# Tuning an antibody against a bacterial virulence factor domain

The starting design is an antibody Fv that uses its VH loops to span helices, strands and a loop of a bacterial virulence factor domain-containing protein. All structures and changes in binding here come from computation, not experiment.

Target: MTSRQGRSRNRRSRSELVVIYWRDIPAQVTARFGEEKMAVTLHRRFQAAIDRAAMVAGKKTYDEYISEWRRTSRPCQGNVEEEARRAAARLEQEYPSDRVRAIASNGGFEESASEEGTS

Starting design: VH: QVQLVQSGAEVKKPGASVKVSCKASGYDIEKYGLNWVRQATGQGLEWMGGMVLFFENDGYAQKFQGRVTMTTNTAISTAYMELSSLRSEDTAVYYCVRMPGLKPKFKFKHGEQPWGQGTLVTVSS VL: QSVLTQPPSASGTPGQRVTISCSGSSSNNDEFYVSWYQQLPGTAPKLLIYSNNNRLSGVPDRFSGSKSGTSASLAIGGLQSEDEADYYCAAYYGTEPAKYVFGGGTRLTVL

Structure prediction before any mutation:
Amino acid sequence: MTSRQGRSRNRRSRSELVVIYWRDIPAQVTARFGEEKMAVTLHRRFQAAIDRAAMVAGKKTYDEYISEWRRTSRPCQGNVEEEARRAAARLEQEYPSDRVRAIASNGGFEESASEEGTS
Amino acid sequence: QVQLVQSGAEVKKPGASVKVSCKASGYDIEKYGLNWVRQATGQGLEWMGGMVLFFENDGYAQKFQGRVTMTTNTAISTAYMELSSLRSEDTAVYYCVRMPGLKPKFKFKHGEQPWGQGTLVTVSS
Amino acid sequence: QSVLTQPPSASGTPGQRVTISCSGSSSNNDEFYVSWYQQLPGTAPKLLIYSNNNRLSGVPDRFSGSKSGTSASLAIGGLQSEDEADYYCAAYYGTEPAKYVFGGGTRLTVL
């Protein structure tokens, strides 16, 4: 049912990969090109870590919590579904449970890049 | 100070579509969930669907899947609900509303959760 | 799917405590939350209680919510004439964005 009829956004319709974070904890990846998009939510441990981080950070109101959501984007190419799933899989590998727990215990902030396992 | 202001009443014939607008002020429409709820005269509330634009996720009540489309124009902080293939039983007041979500699991204090003033859609036979 | 049952009406006199029930059955895994809404005549509804028992800021503490299993209730203590309204429970569940189901509503009359 997902036929693409007559849509050729071309280069003006930028391909991009968006990663959504709460502070330094990733939660979701979206790839888009023109009208096509694919969003992938990361494993439940990431949201659990975000909940923990918000508690550690002393967030008391929903507005204080929501304000920490941010997004990053970069150009991407190729199939949006393939790009979104690949980026999600990479994030899952880069953020094992121990790393995610450490970020959560530090209120959602990761230490400097000199610590192994980053990027 | 958080407000949702909807477009005016509409009269439609069966088979037509209606598009109701909802302009948000006082908050970032992208980060909060926005829902659509309707109420026929003298009847109860019926949830139609909701979306959180920041996460690009939405959900629709099964009854309305295939007939309802929710979109947002962030440049003017305005959400839209379009209901197609209208029938007389779609006559109702339609509300846009901020409603509580499932995240995060621990409890935060919420401020106001506004409802729009409602938009009467009449489908005359 | 989920069905929420409320009594169609309730009544009390000023100063009394009134309880409005909300009973549900769900084909889902039962992880759901309940919210309560008040609708004054001629107005849009407003949220009173979320996440089963949390009062929204500005809601008087004489309003309280509770949930046990698939049953929930709204209690209104020290009933006042301005409490005369329609009250709706709603269950919300699933994944974000949450899905909602409203109860049929309870018309509260203050005598």

Numbering runs sequentially along each chain. Antibody residues are marked VH or VL, and unmarked residues are the target's.

VH Phe54 and VH Phe55 lie on the target's strands around Ile20 and Trp69, flanked by salt bridges. VH Tyr32 and the long CDR-H3 loop meet a helix at Tyr62, and that loop reaches on to Asp51. Each design is built on the best so far, called the parent.

## 1. VH E30D and VH F54H

VH Glu30 forms a salt bridge with Arg71, while VH Phe54 rests against Ile20, Trp69, Arg70 and Arg71. With both swapped, predicted affinity falls sharply, and the parent stays. No reliable pose emerges, but a shorter acid and a more polar ring may fit this patch poorly.

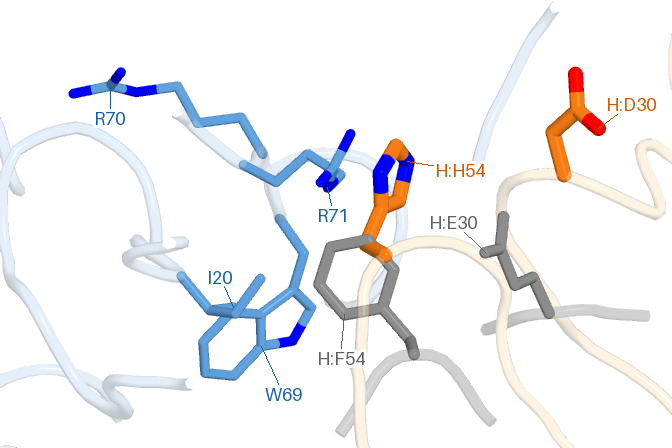
VH F54H and VH E30D, with old side chains in gray, new ones in orange, and target Ile20, Trp69, Arg70 and Arg71 in blue. The close-ups each come from a single predicted structure, whose polar contacts are dashed; the discussion ignores those that don't recur across predictions.

## 2. VH F106I and VH F108Y

VH Phe106 touches Asp51 and Met55, and VH Phe108 covers Lys59 through Tyr62 plus Tyr65. The design ranks lower and is dropped. In a shifted pose, VH Ile106 moves onto Thr61, Tyr62 and Tyr65, leaving VH Tyr108 only Tyr62. VH Lys109 loses its backbone hydrogen bonds to Lys60 and Tyr62, which may outweigh new bonds elsewhere.

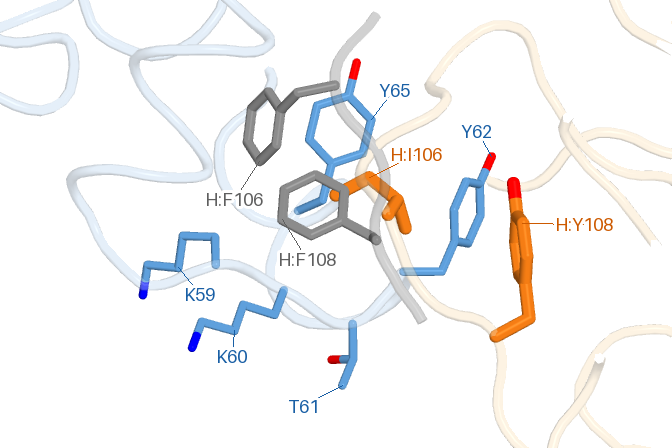
VH F106I and VH F108Y near target Lys59 through Tyr62 and Tyr65, with the old binder laid onto the new pose.

## 3. VH E56D and VH K103R

VH Glu56 pairs with Arg32 and Lys37, and VH Lys103 leans on Gln47. Computed binding goes up, making this the new parent. As the pose shifts, VH Asp56 keeps Arg32 and trades Lys37 for a hydrogen bond to Thr30, while VH Arg103 only grazes Gln47. The shorter acid may suit the strands, though either swap could be responsible.

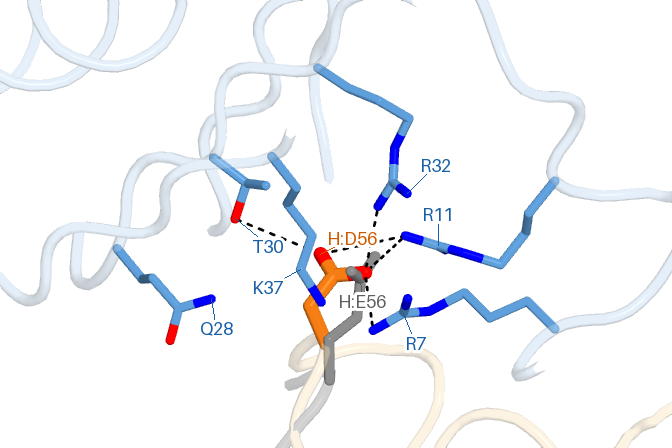
VH E56D near target Gln28, Thr30, Arg32 and Lys37.

## 4. VH F106Y and VH Q113V

VH Phe106 now touches just Asp51, and VH Gln113 has no lasting target contact. The pair is predicted to destabilize the complex and is discarded. VH Tyr106 settles against Ala54, Thr61, Tyr62 and Tyr65, but the antibody shifts and VH Tyr32 loses Tyr62 and Asp63, possibly a poor trade.

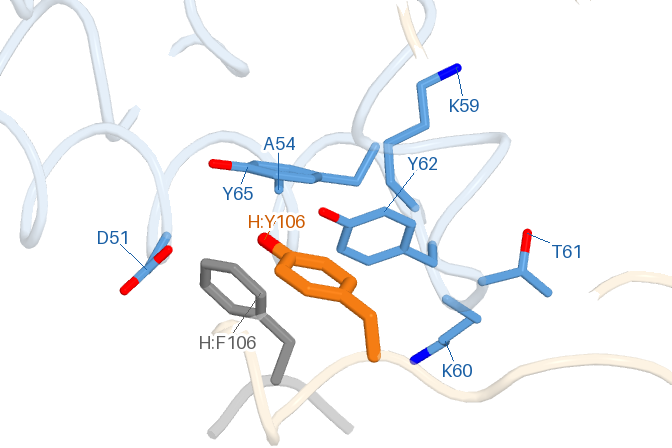
VH F106Y near target Asp51, Ala54, Thr61, Tyr62 and Tyr65.

## 5. VH P104S and VH F106Y

In the parent, VH Pro104 no longer holds a steady contact, and VH Phe106 sits against Asp51. This design is predicted to bind more tightly, and both swaps carry forward. VH Ser104 hydrogen-bonds to Asp51 and touches Tyr65, and the VH Lys105 backbone also bonds to Asp51. VH Tyr106 merely brushes Asp51 and Lys59.

The same tyrosine appears in design 4, so context seems to matter. Serine offers a hydroxyl and a freer backbone than proline, which may help the loop engage Asp51.

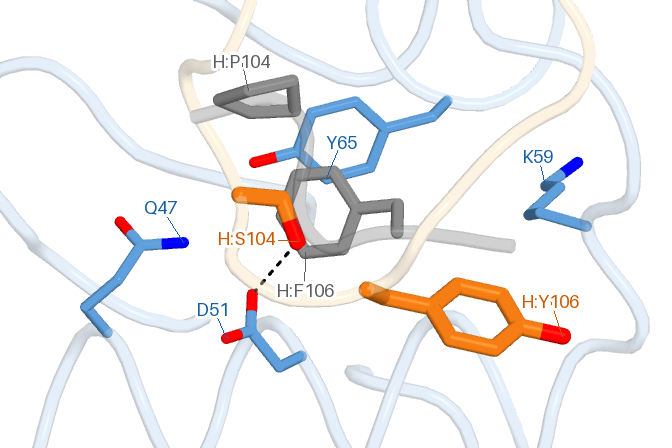
VH P104S and VH F106Y near target Gln47, Asp51, Lys59 and Tyr65.

## 6. VH F108L and VL N29I

VH Phe108 nestles among Ala54, Lys59, Thr61, Tyr62 and Tyr65, while VL Asn29 makes no steady contact. Computed binding goes down steeply, so neither swap is kept. VH Leu108 reaches only Tyr62, VH Tyr106 moves onto the vacated surface, and VH Ser104 loses its bond to Asp51. The loop's rearrangement is a likely cost, though the VL swap may contribute.

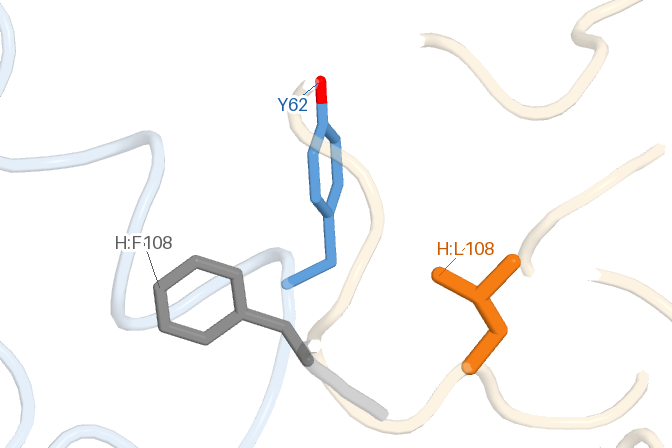
VH F108L beside target Tyr62, with the old binder laid onto the new pose.

## 7. VH Y32G and VH H110A

VH Tyr32 lies against Tyr62 and Ile66 and hydrogen-bonds to Asp63. VH His110 also touches Tyr62. The design is predicted to bind more weakly, and the parent stands. VH Gly32 scarcely reaches Ile66, VH Ala110 loses contact, and the pose shifts. Removing both rings probably strips away useful packing around Tyr62.

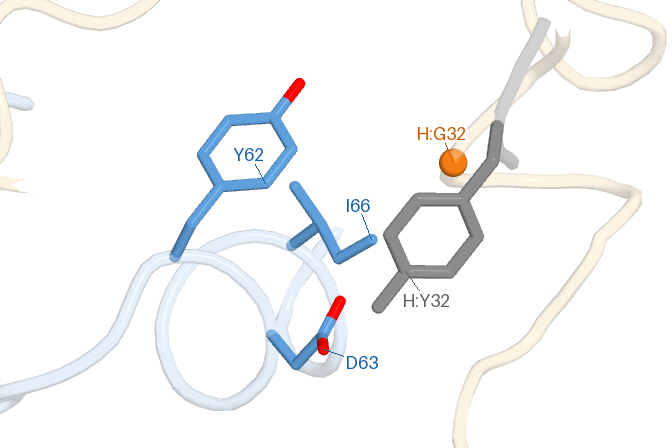
VH Y32G near target Tyr62, Asp63 and Ile66.

## 8. VH I29F, VH G101Y and VH F108L

VH Ile29 has no steady contact, VH Gly101 grazes Tyr62, and VH Phe108 still occupies the patch around Thr61 and Tyr65. Predicted affinity rises, and all three swaps enter the parent.

VH Tyr101 hydrogen-bonds to Trp69 and, through its backbone, to Tyr62. VH Leu108 now covers Lys60 through Tyr62 and Tyr65, while VH Phe29 stays off the target. The new pose also brings VH Leu102 onto Tyr62 and Tyr65 and pairs VH Asp58 with Lys37. Compared with design 6, leucine seems better accommodated here, although no single swap can claim the gain.

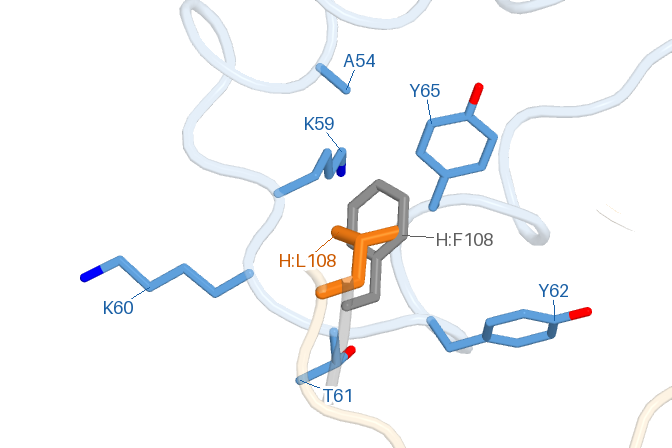
VH F108L near target Ala54, Lys59 through Tyr62, and Tyr65.

## 9. VH Y32L and VH Y106K

VH Tyr32 holds Tyr62, Asp63 and Ile66. VH Tyr106 now lies among Asp51, Ala54, Met55, Lys59 and Tyr65, hydrogen-bonding to the Lys59 backbone. The design ranks far lower and is set aside. VH Leu32 has no steady contact, and VH Lys106 touches only Thr61 and Tyr65 in a shifted pose. Neither offers tyrosine's flat ring and hydroxyl, and lysine's charge may be unwelcome near Lys59.

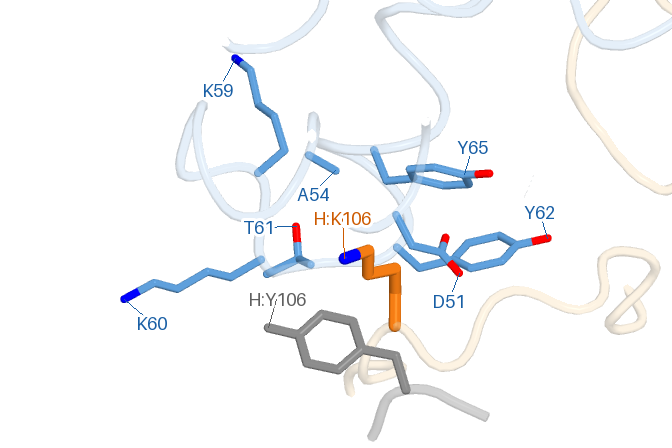
VH Y106K near target Asp51, Lys59, Thr61 and Tyr65, with the old binder laid onto the new pose.

## 10. VH F54I and VL E31A

VH Phe54 covers Ile20 and Trp69 through Arg71, and its backbone bonds to Arg71. VL Glu31 has no steady contact. Predicted affinity falls, leaving the parent in place. VH Ile54 keeps only Trp69 and Arg70, and in the shifted pose VH Tyr101 and VH Ser104 lose their bonds to Trp69 and Asp51. A branched side chain probably cannot span what the ring does.

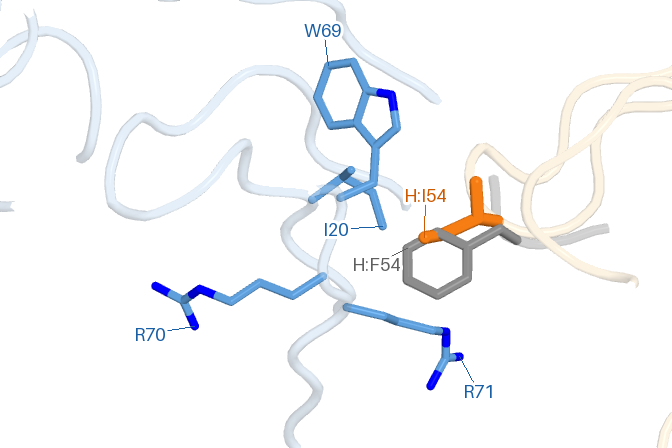
VH F54I near target Ile20, Trp69, Arg70 and Arg71.

## 11. VH D58E and VH H110I

VH Asp58 forms a salt bridge with Lys37, and VH His110 rests on Tyr62. The swaps are predicted to destabilize the complex and are not kept. Both new residues preserve those contacts, so the local picture does not explain the drop. The cost may lie farther away, where VH Glu30 loses Arg71 and VH Tyr101 loses its bond to Trp69.

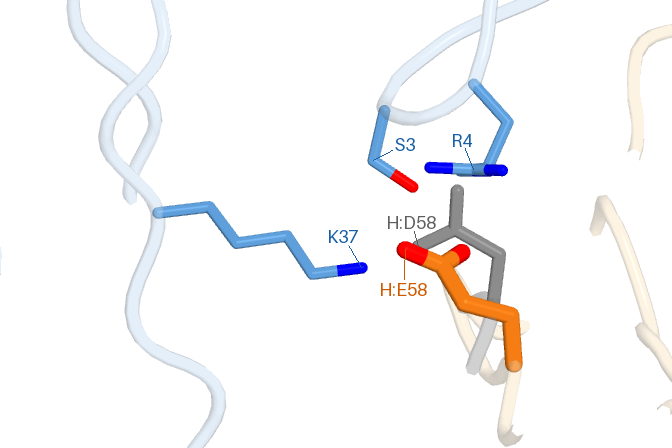
VH D58E near target Ser3, Arg4 and Lys37.

## 12. VH G33A and VH Q113V

Neither VH Gly33 nor VH Gln113 steadily touches the target. Computed binding goes down, and the parent remains. The replacements make no steady contact either, yet the pose shifts and hydrogen bonds to Ser67, Trp69 and Asp51 disappear. The effect is presumably indirect, perhaps through loop shape.

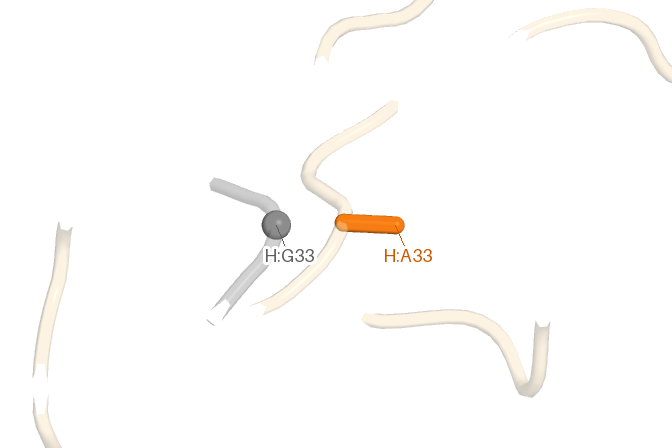
VH G33A, with no target residue close enough to draw.

## 13. VH F54I and VL N29I

VH Phe54 spans Ile20 and Trp69 through Arg71, while VL Asn29 remains off the interface. This design ranks lower and is dropped. VH Ile54 holds Ile20 and Trp69 but neither arginine, and VH Asp58 loses Lys37. Incomplete coverage of the strands is again a plausible cause.

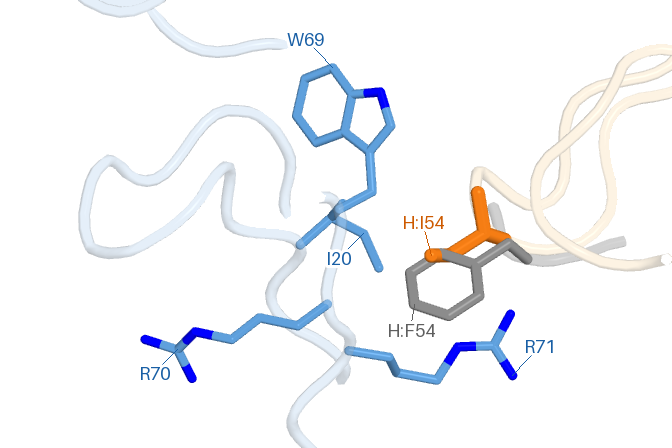
VH F54I beside target Ile20 and Trp69 through Arg71.

## 14. VH F54I, VL D30G and VL K99M

VH Phe54 starts from the same strand contacts, and neither VL Asp30 nor VL Lys99 has a steady partner on the target. The design is predicted to bind more weakly, so the parent stays. VH Ile54 reaches only Ile20 and Trp69, and VH Glu30 loses Arg71 as the pose shifts. Isoleucine ranks lower with each set of VL partners, which points toward the missing ring without isolating it.

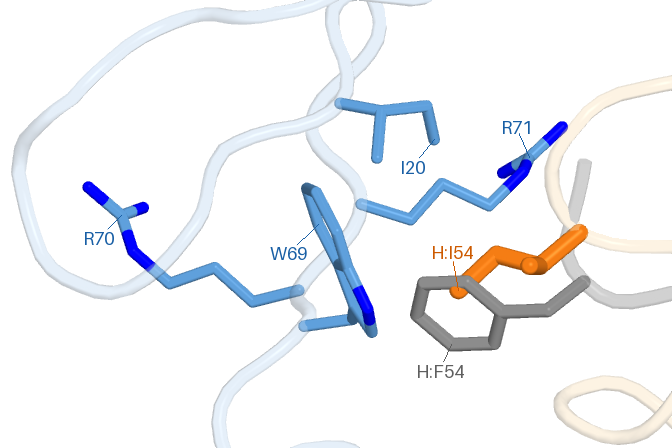
VH F54I with target Ile20, Trp69, Arg70 and Arg71.

## What this target wants

The best overall is design 8, which ranks far higher than the start. It carries I29F, E56D, G101Y, K103R, P104S, F106Y and F108L, all in VH.

Final design: VH: QVQLVQSGAEVKKPGASVKVSCKASGYDFEKYGLNWVRQATGQGLEWMGGMVLFFDNDGYAQKFQGRVTMTTNTAISTAYMELSSLRSEDTAVYYCVRMPYLRSKYKLKHGEQPWGQGTLVTVSS VL: QSVLTQPPSASGTPGQRVTISCSGSSSNNDEFYVSWYQQLPGTAPKLLIYSNNNRLSGVPDRFSGSKSGTSASLAIGGLQSEDEADYYCAAYYGTEPAKYVFGGGTRLTVL

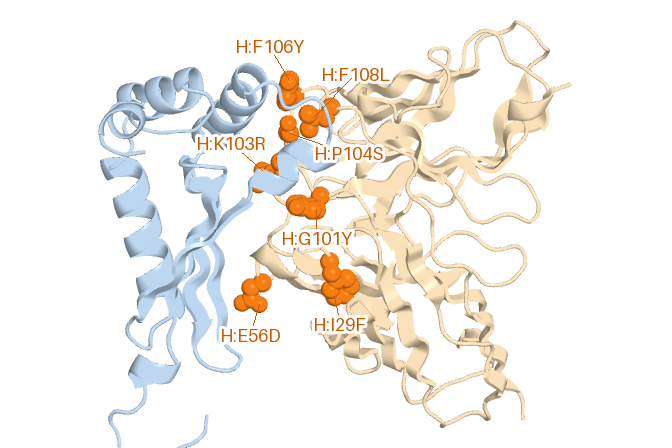
The final complex, with the target in pale blue, the binder in pale orange and side chains that differ from the start as orange spheres.

On the strands, the predictions favor broad hydrophobic rings over Ile20 and Trp69, supplied by VH Phe54 and the never-swapped VH Phe55. Acids match the basic rim, with VH Glu30 at Arg71, VH Asp56 at Arg32 and Lys37, and VH Asp58 at Lys37.

On the helices, they favor aromatic and hydrophobic packing around Tyr62 and Tyr65, from VH Tyr32, VH Leu102, VH Tyr106, VH Leu108 and VH His110. Hydrogen bonds frame that packing: VH Ser104 to Asp51, VH Tyr32 to Asp63, VH Tyr101 to Trp69, and the VH Lys109 backbone to Lys60 and Tyr62.

The predictions argue against histidine or isoleucine at VH position 54 and against removing the rings at VH positions 32 and 106. Even conservative swaps and those outside the interface can cost computed binding. Because every design combines swaps, these preferences depend on context: tyrosine at VH position 106 and leucine at VH position 108 each rank higher only when introduced alongside another change in CDR-H3.